The starting design was an antibody Fv directed at a carrier domain-containing protein from Hyphomicrobiales.

Target sequence: MSTIRQAVVDILVERGGDPSIDPGEALFTSGRLDSVAAVQIMLVLERDFGIDLAEADFDISRLDTLNDLEQLVSA

Starting design: VH: QVQLVQSGAEVKKPGASVKVSCKAFGYTFTDSLMHWVRQAPGQGLEWVGWILPSESYTRYAQKFQGRVTMTRDTSISTAYMELSRLRSDDTAVYYCARDLYHLTDGLASWGQGTMVTVSS VL: DIQMTQSPSSVSASVGDRVTIACQASQYIDYRLNWYQQRPGKAPQLLIYAASTLHSGVPSRFSGSGSGTDFTLTINSLQPEDFATYYCQQLLIVSVTFGGGTKLEIK

Here is the predicted structure of the unmutated complex.
Amino acid sequence: MSTIRQAVVDILVERGGDPSIDPGEALFTSGRLDSVAAVQIMLVLERDFGIDLAEADFDISRLDTLNDLEQLVSA
Amino acid sequence: QVQLVQSGAEVKKPGASVKVSCKAFGYTFTDSLMHWVRQAPGQGLEWVGWILPSESYTRYAQKFQGRVTMTRDTSISTAYMELSRLRSDDTAVYYCARDLYHLTDGLASWGQGTMVTVSS
Amino acid sequence: DIQMTQSPSSVSASVGDRVTIACQASQYIDYRLNWYQQRPGKAPQLLIYAASTLHSGVPSRFSGSGSGTDFTLTINSLQPEDFATYYCQQLLIVSVTFGGGTKLEIK
Repeated sequence: MSTIRQAVVDILVERGGDPSIDPGEALFTSGRLDSVAAVQIMLVLERDFGIDLAEADFDISRLDTLNDLEQLVSA
Repeated sequence: QVQLVQSGAEVKKPGASVKVSCKAFGYTFTDSLMHWVRQAPGQGLEWVGWILPSESYTRYAQKFQGRVTMTRDTSISTAYMELSRLRSDDTAVYYCARDLYHLTDGLASWGQGTMVTVSS
Repeated sequence: DIQMTQSPSSVSASVGDRVTIACQASQYIDYRLNWYQQRPGKAPQLLIYAASTLHSGVPSRFSGSGSGTDFTLTINSLQPEDFATYYCQQLLIVSVTFGGGTKLEIK
């Protein structure tokens, strides 16, 4: 199982982006990730990390950094 | 230049299912989310859900969970929405709409709509 | 779900008038608010995205403002083609909600 960081890097590389990501860098709200990349990360969270994203009002932009995503998957 | 062309009107009885198609032209089908939005006669717009065509990954509004299925066929650039266990209050025009590049860019391209009438 | 409340539900106005339509979100959405125009019998058309950015080809008499929870669509100097229904719409990554609509009628 790869880390959530590696998954984000893989998605960025697949979409032609710069894989260099600071842990506190905004990903979604900065436009660093397009809507497709954002949804691909949601898929990784559900399928690879078992995160339940079925909650109403879930807003992945509140998980806007690698630090946020790592905290989510470590909880 | 972008065009979304939907299947024709449907008349259904309560308890049946309906499957509406939306064929995309003028862009790479797998590069955008496809949304479905409905509008009952004389009523407002209601989001049904979206599909990411490259992954066949979907998100549905809670109201439709368990009754809606969104699929696609990437070889013909076509998205589908199927709604089961139809009720009279599912009577509406169903639109497909293309999500643009960023999440804040809105739904700039819409299909012509498909009227689905559910009557006993 | 985030609820979007539009007001008024309808408004009567004359050509040349200035009209303001309000939209309120039930929770903070920053600037993630879009406006649509729907003429009778037609699909909706995007007017404004990101609260205040005019979509390509939209006349400058339309403007949007607000952030957070309170948003406004303003139409200056109404034209005959502006008589339509207007919808606000929030777009968070995993959910989409429309306001109930505001019908703008000619007086």

Every structure and outcome here was computed rather than measured. Binder residues carry H: (heavy) or L: (light) and are numbered sequentially along each chain; target residues have no prefix.

CDR-H2 lay along the target helix bearing Val39, Met42, Leu43 and Glu46. CDR-H3 met Ser35 through backbone hydrogen bonds, while the light chain covered Phe28 and the stretch from Phe58 to Ser61.

## Candidate 1: H:His102Gly and L:Val94Leu

H:His102 in CDR-H3 rested against Gly31, and L:Val94 in CDR-L3 against Met42 and Phe58. In summary, the pair was predicted to be neutral. The glycine only grazed Asp34 and Ser35, while the leucine added Leu53. A loss may have offset a gain, and neither change was kept.

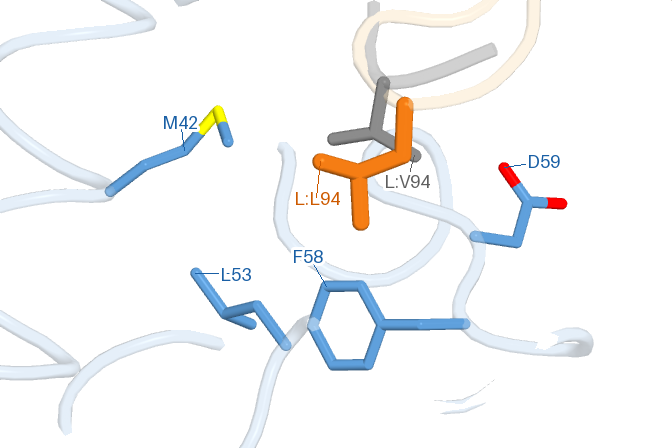
L:Val94Leu near Met42, Leu53 and Phe58, with the old side chain gray, the new one orange and target residues blue. Here and below, any dashes link polar atoms that lie close in one sampled model; the discussion ignores those that don't recur across predictions.

## Candidate 2: H:His102Gln

The same histidine beside Gly31 became glutamine. Per the model, this probably did not alter affinity. Glutamine merely brushed Gly31, Asp34 and Ser35, suggesting that the ring's contact was worth little.

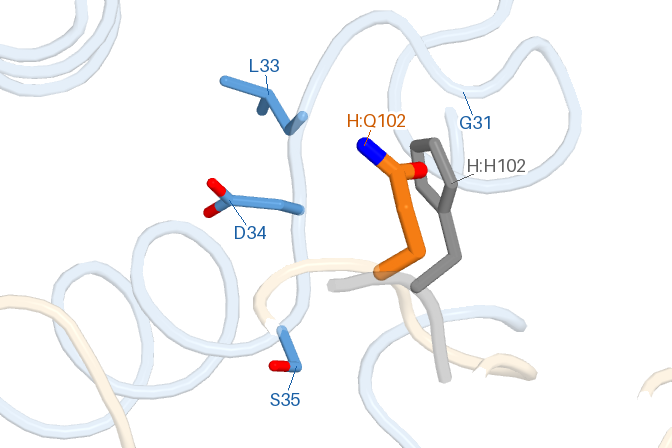
H:His102Gln beside Gly31, Asp34 and Ser35.

## Candidate 3: H:Leu100Arg and H:Tyr101Arg

Both original CDR-H3 residues hydrogen-bonded to Ser35 through their backbones. Carrying two arginines, the binder was expected to bind like the working design, still the starting one. H:Arg100 had no lasting contact, but H:Arg101 kept its bond. Main-chain bonds can survive side-chain swaps, which may explain the tolerance.

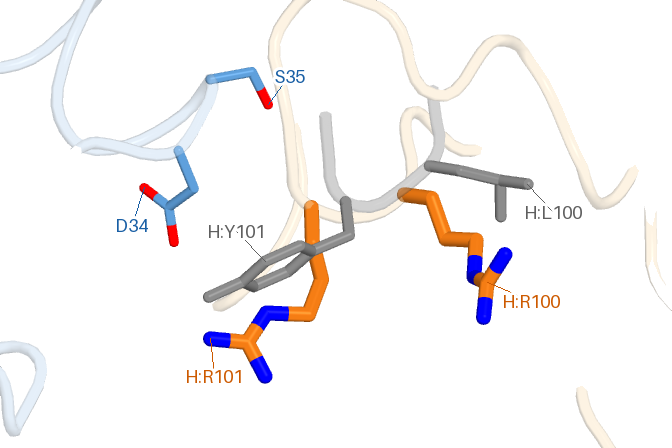
H:Leu100Arg and H:Tyr101Arg with Asp34 and Ser35.

## Candidate 4: H:Tyr57Arg

H:Tyr57 in CDR-H2 lay across Val39, Met42, Leu43 and Glu46, hydrogen-bonding to the last. Arginine here impaired predicted binding. The model could not place the complex reliably, so new contacts were unknown. Arginine might seem a natural partner for Glu46, but it probably could not replace a ring covering three nonpolar side chains.

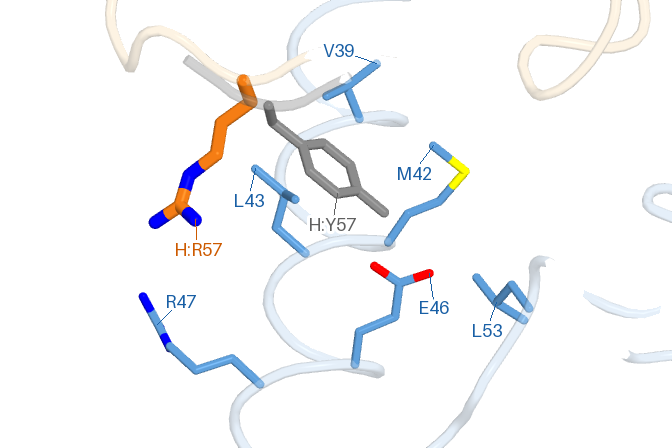
H:Tyr57Arg with Val39, Met42, Leu43 and Glu46.

## Candidate 5: L:Gln27His

L:Gln27 in CDR-L1 only skimmed Asp57. Introducing histidine left computed affinity about the same. It found no stable partner, as suits a position at the rim of the interface.

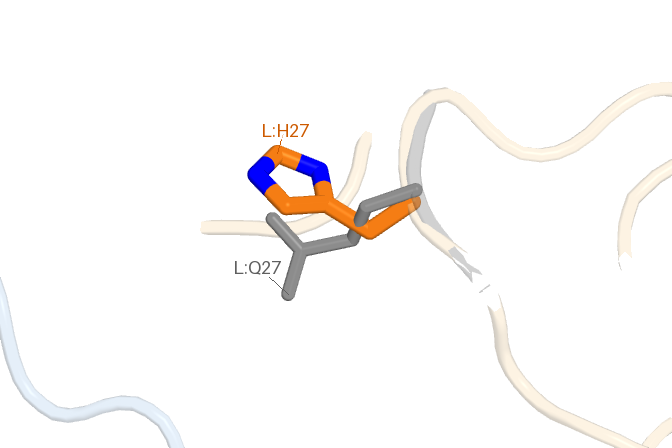
L:Gln27His, with the old binder overlaid on the new pose and no target residue near enough to draw.

## Candidate 6: H:Glu55Trp

H:Glu55 in CDR-H2 leaned on Leu43. With tryptophan there, modelled binding worsened. The indole reached both Gln40 and Leu43, but H:Trp50 lost Met42. The bulky ring may have gained its contact by disturbing a more valuable one.

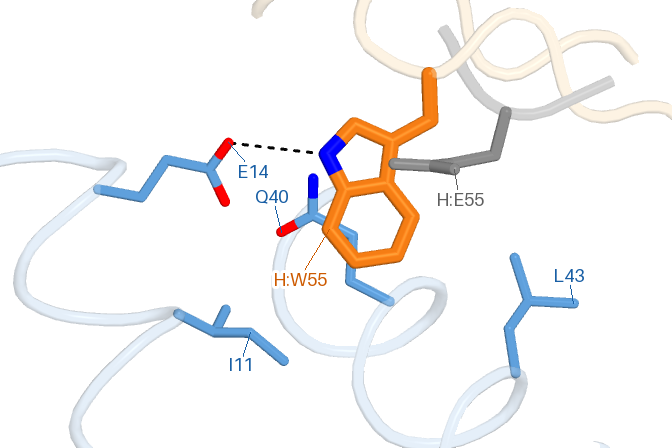
H:Glu55Trp near Ile11, Glu14, Gln40 and Leu43.

## Candidate 7: H:Ser32His

H:Ser32 in CDR-H1 made only glancing contact with Val36. The prediction for histidine was an improvement, and this became the working design.

Histidine itself just grazed Ser35 and Val36. Elsewhere, H:Asp31 formed a salt bridge with Arg15, L:Tyr31 hydrogen-bonded to the Thr29 backbone and L:Arg32 met Ile60, while L:Val94 lost Met42. The benefit was probably indirect, with the larger side chain shifting how the Fv sat.

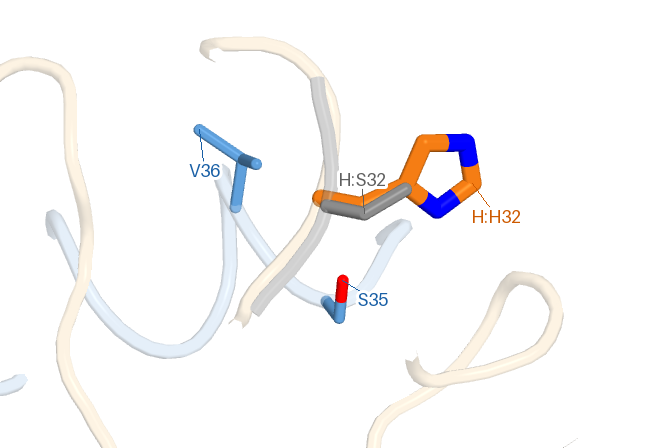
H:Ser32His beside Ser35 and Val36.

## Candidate 8: L:Val94Leu

L:Val94 now touched Leu53 and Phe58. According to the model, leucine probably boosted affinity, and it was carried forward. One carbon longer, it held both partners and recovered Met42, apparently filling this hydrophobic patch better. In candidate 1, its value may have been masked by the accompanying glycine, or been smaller because valine still reached Met42.

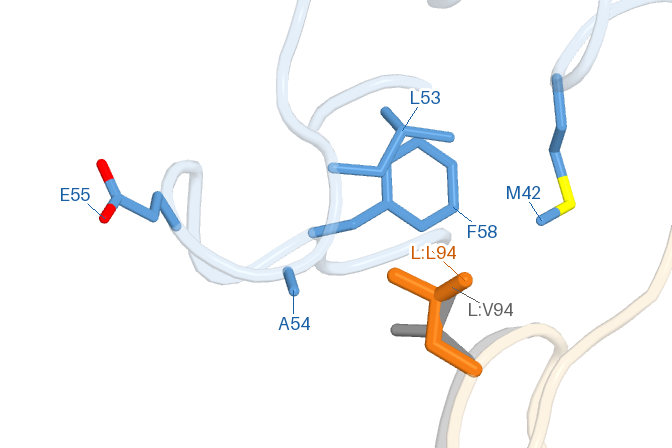
L:Val94Leu among Met42, Leu53 and Phe58.

## Candidate 9: H:Leu100Gly

In the working design, H:Leu100 had no persistent target contact. Carrying glycine, the binder was predicted to bind less well. It did gain a backbone hydrogen bond to Ser35, and L:Ile93 reached Val39, so the contacts did not explain the result. Added loop flexibility was one possible cost.

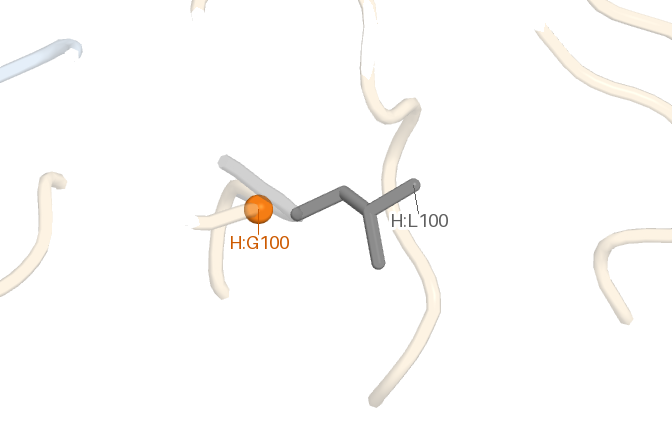
H:Leu100Gly, with no target residue close enough to show.

## Candidate 10: H:Leu100Gly and L:Ser95Pro

The same glycine was paired with a proline in CDR-L3; neither original residue held steadily to the target. Introduced together, they improved predicted binding, and both entered the working design.

H:Gly100 brushed Ser35 and L:Pro95 brushed Asp57. H:Arg59 traded its Glu46 salt bridge for a hydrogen bond to the Leu53 backbone and contact with Ala54. H:Leu103 moved from Ala38 to Ile60, and L:Ile93 left Phe28. Since glycine alone had hurt, proline evidently tipped the balance, perhaps by stiffening CDR-L3. Whether it needed the glycine was not tested.

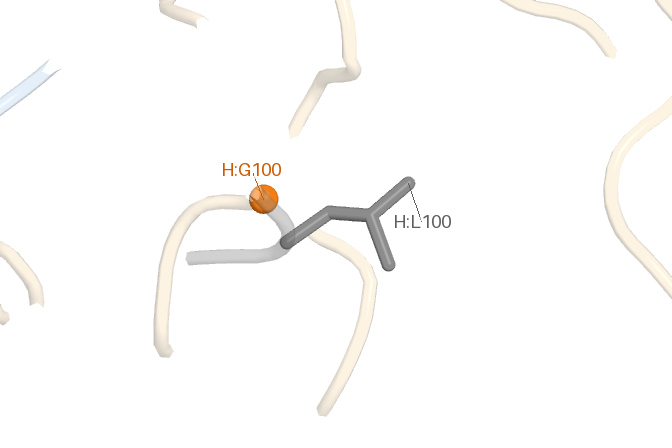
H:Leu100Gly, one change of the pair, with no target residue within drawing range.

## Candidate 11: H:Tyr101Gly

H:Tyr101 rested on Asp34 and shared a backbone hydrogen bond with Ser35. Introducing glycine roughly preserved modelled affinity, and tyrosine stayed. The Asp34 contact vanished but the bond survived, suggesting, as arginine had, that the main chain did the work here.

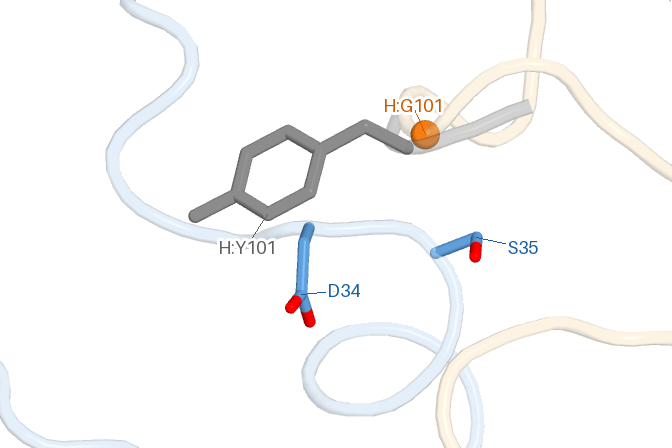
H:Tyr101Gly next to Asp34 and Ser35.

## Candidate 12: H:Leu103Ser

H:Leu103 in CDR-H3 nestled against Ser35 and Ile60. With serine, computed binding worsened sharply. Serine hydrogen-bonded to the Leu33 backbone and touched Asp34, and L:Leu92 reached Ile60. However, H:Tyr101 lost both its contacts and the Arg15 salt bridge broke. A new polar bond apparently could not repay the lost hydrophobic bulk.

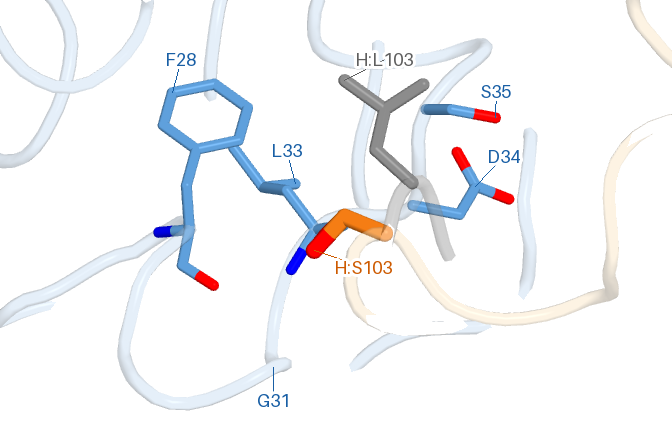
H:Leu103Ser near Leu33, Asp34 and Ser35, with the old binder overlaid on the new pose.

## Candidate 13: L:Leu91Asp

L:Leu91 in CDR-L3 scarcely reached Ile60. The predicted verdict on aspartate was a large setback. It too only grazed Ile60, but the binder lost contacts with Arg15, Ala54 and Phe28, while H:Leu103 regained Ala38. A charge in nonpolar surroundings is costly to strip of water, and may have unsettled the neighboring loops.

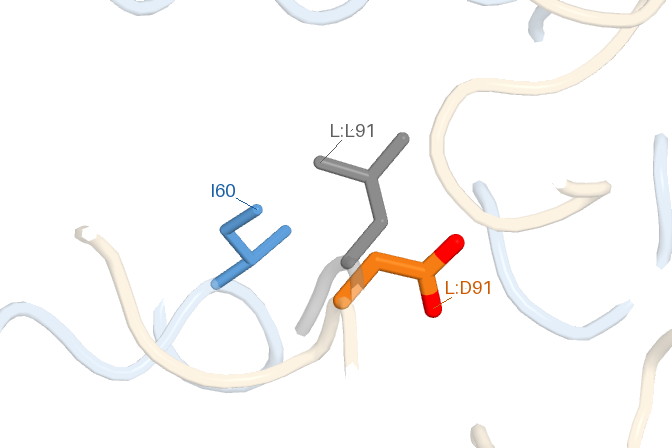
L:Leu91Asp beside Ile60.

## Candidate 14: H:Ser54Thr

H:Ser54 in CDR-H2 lightly touched Gln40. Per the model, threonine probably left affinity unchanged, and it was not kept. It skimmed Val36 as well, while L:Arg32 lost Phe28. This edge position seemed to have room for a methyl group but little use for it.

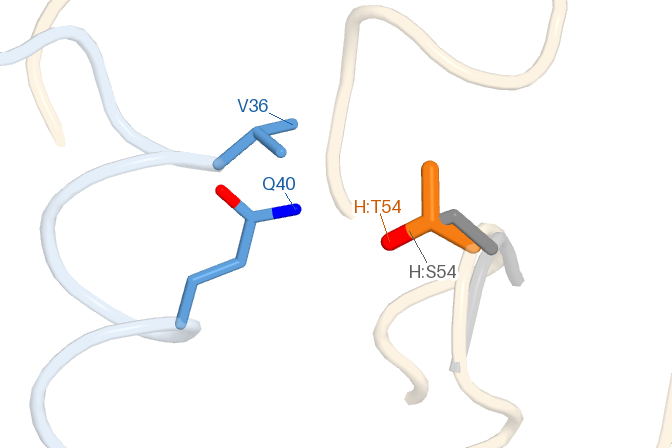
H:Ser54Thr near Val36 and Gln40.

## Candidate 15: H:Leu33Gln and L:Arg32Met

H:Leu33 in CDR-H1 sat against Ser35 and Val39, and L:Arg32 in CDR-L1 against Phe28. Carrying both changes, the binder was expected to bind far worse than the working design. Glutamine kept only Val39, and methionine met Thr29 instead of Phe28. Contacts with Arg15, Met42 and Ala54 were lost elsewhere. A polar amide probably suited Val39 poorly, but neither change was tested alone.

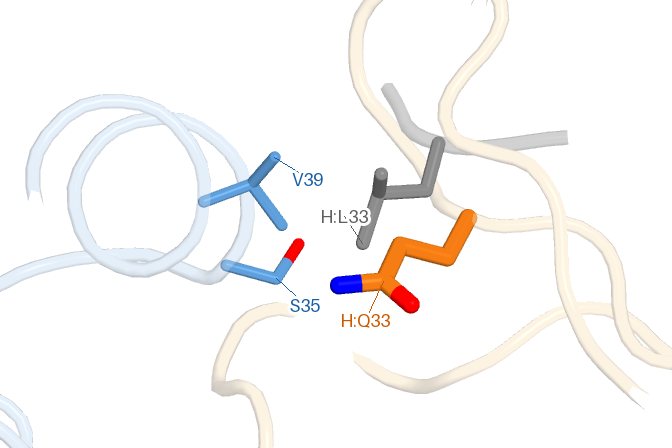
H:Leu33Gln with Ser35 and Val39.

## Candidate 16: H:Gly100Pro

H:Gly100 had only a faint contact with Ser35. Proline here severely impaired predicted binding, and no dependable structure emerged. Unlike leucine, arginine or glycine, proline locks its backbone and lacks an amide hydrogen, so it may have distorted CDR-H3.

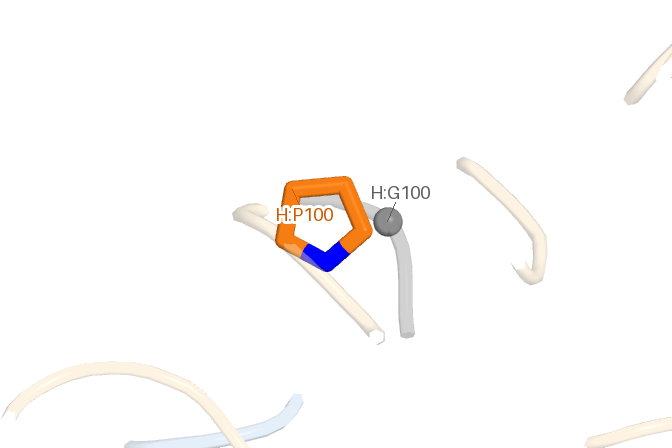
H:Gly100Pro, with no target residue near enough to appear.

## Candidate 17: H:Leu103Glu

The leucine lying against Ser35 and Ile60 became glutamate. Introducing it greatly lowered computed affinity. Glutamate made no lasting contact, and although H:His102 gained Asp34, contacts with Arg15, Val36 and Ala54 disappeared. As with serine, losing nonpolar bulk was the likely cause, perhaps compounded by placing a negative charge near an acidic surface.

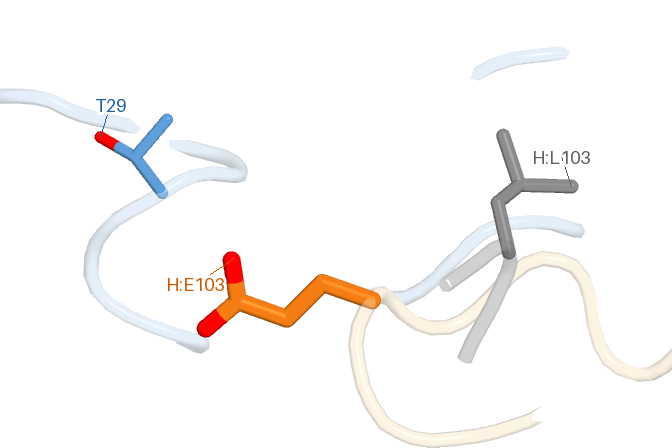
H:Leu103Glu with Thr29, the old binder overlaid on the new pose.

## The resulting design

The best design overall was candidate 10, carrying H:Ser32His, H:Leu100Gly, L:Val94Leu and L:Ser95Pro. It was predicted to bind far better than the start, with a confidently modelled interface.

Final design: VH: QVQLVQSGAEVKKPGASVKVSCKAFGYTFTDHLMHWVRQAPGQGLEWVGWILPSESYTRYAQKFQGRVTMTRDTSISTAYMELSRLRSDDTAVYYCARDGYHLTDGLASWGQGTMVTVSS VL: DIQMTQSPSSVSASVGDRVTIACQASQYIDYRLNWYQQRPGKAPQLLIYAASTLHSGVPSRFSGSGSGTDFTLTINSLQPEDFATYYCQQLLILPVTFGGGTKLEIK

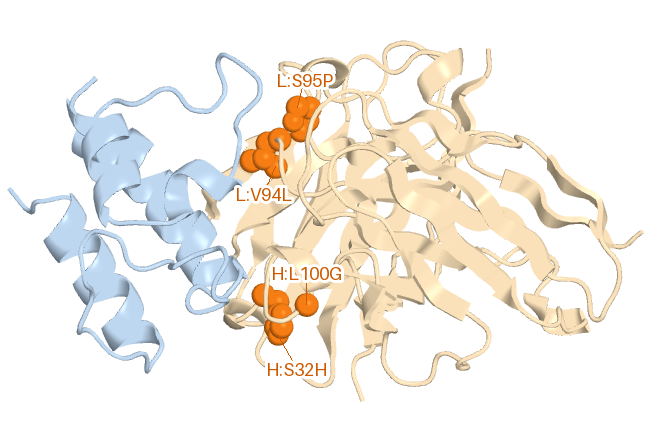
The final complex, with the target pale blue, the binder pale orange and side chains differing from the start as orange spheres.

The predictions favored nonpolar cover for the Val39, Met42 and Leu43 face, supplied by H:Leu33, H:Trp50, H:Leu52 and H:Tyr57, which also hydrogen-bonded to Glu46. They favored leucine at H:103 against Ile60 and at L:94, which ended up against Phe58 and Ile60. Histidine at H:32 and proline at L:95, the latter paired with H:Gly100, seemed to help by positioning the loops. The salt bridge from H:Asp31 to Arg15 accompanied the better designs, and backbone hydrogen bonds secured Ser35, Phe58 and Ile60.

Side-chain identity mattered little in the variants tried at H:54, H:101, H:102 and L:27. The predictions disfavored polar or acidic replacements for H:Leu103, aspartate at L:91, arginine at H:57, tryptophan at H:55, proline at H:100, and H:Leu33Gln combined with L:Arg32Met.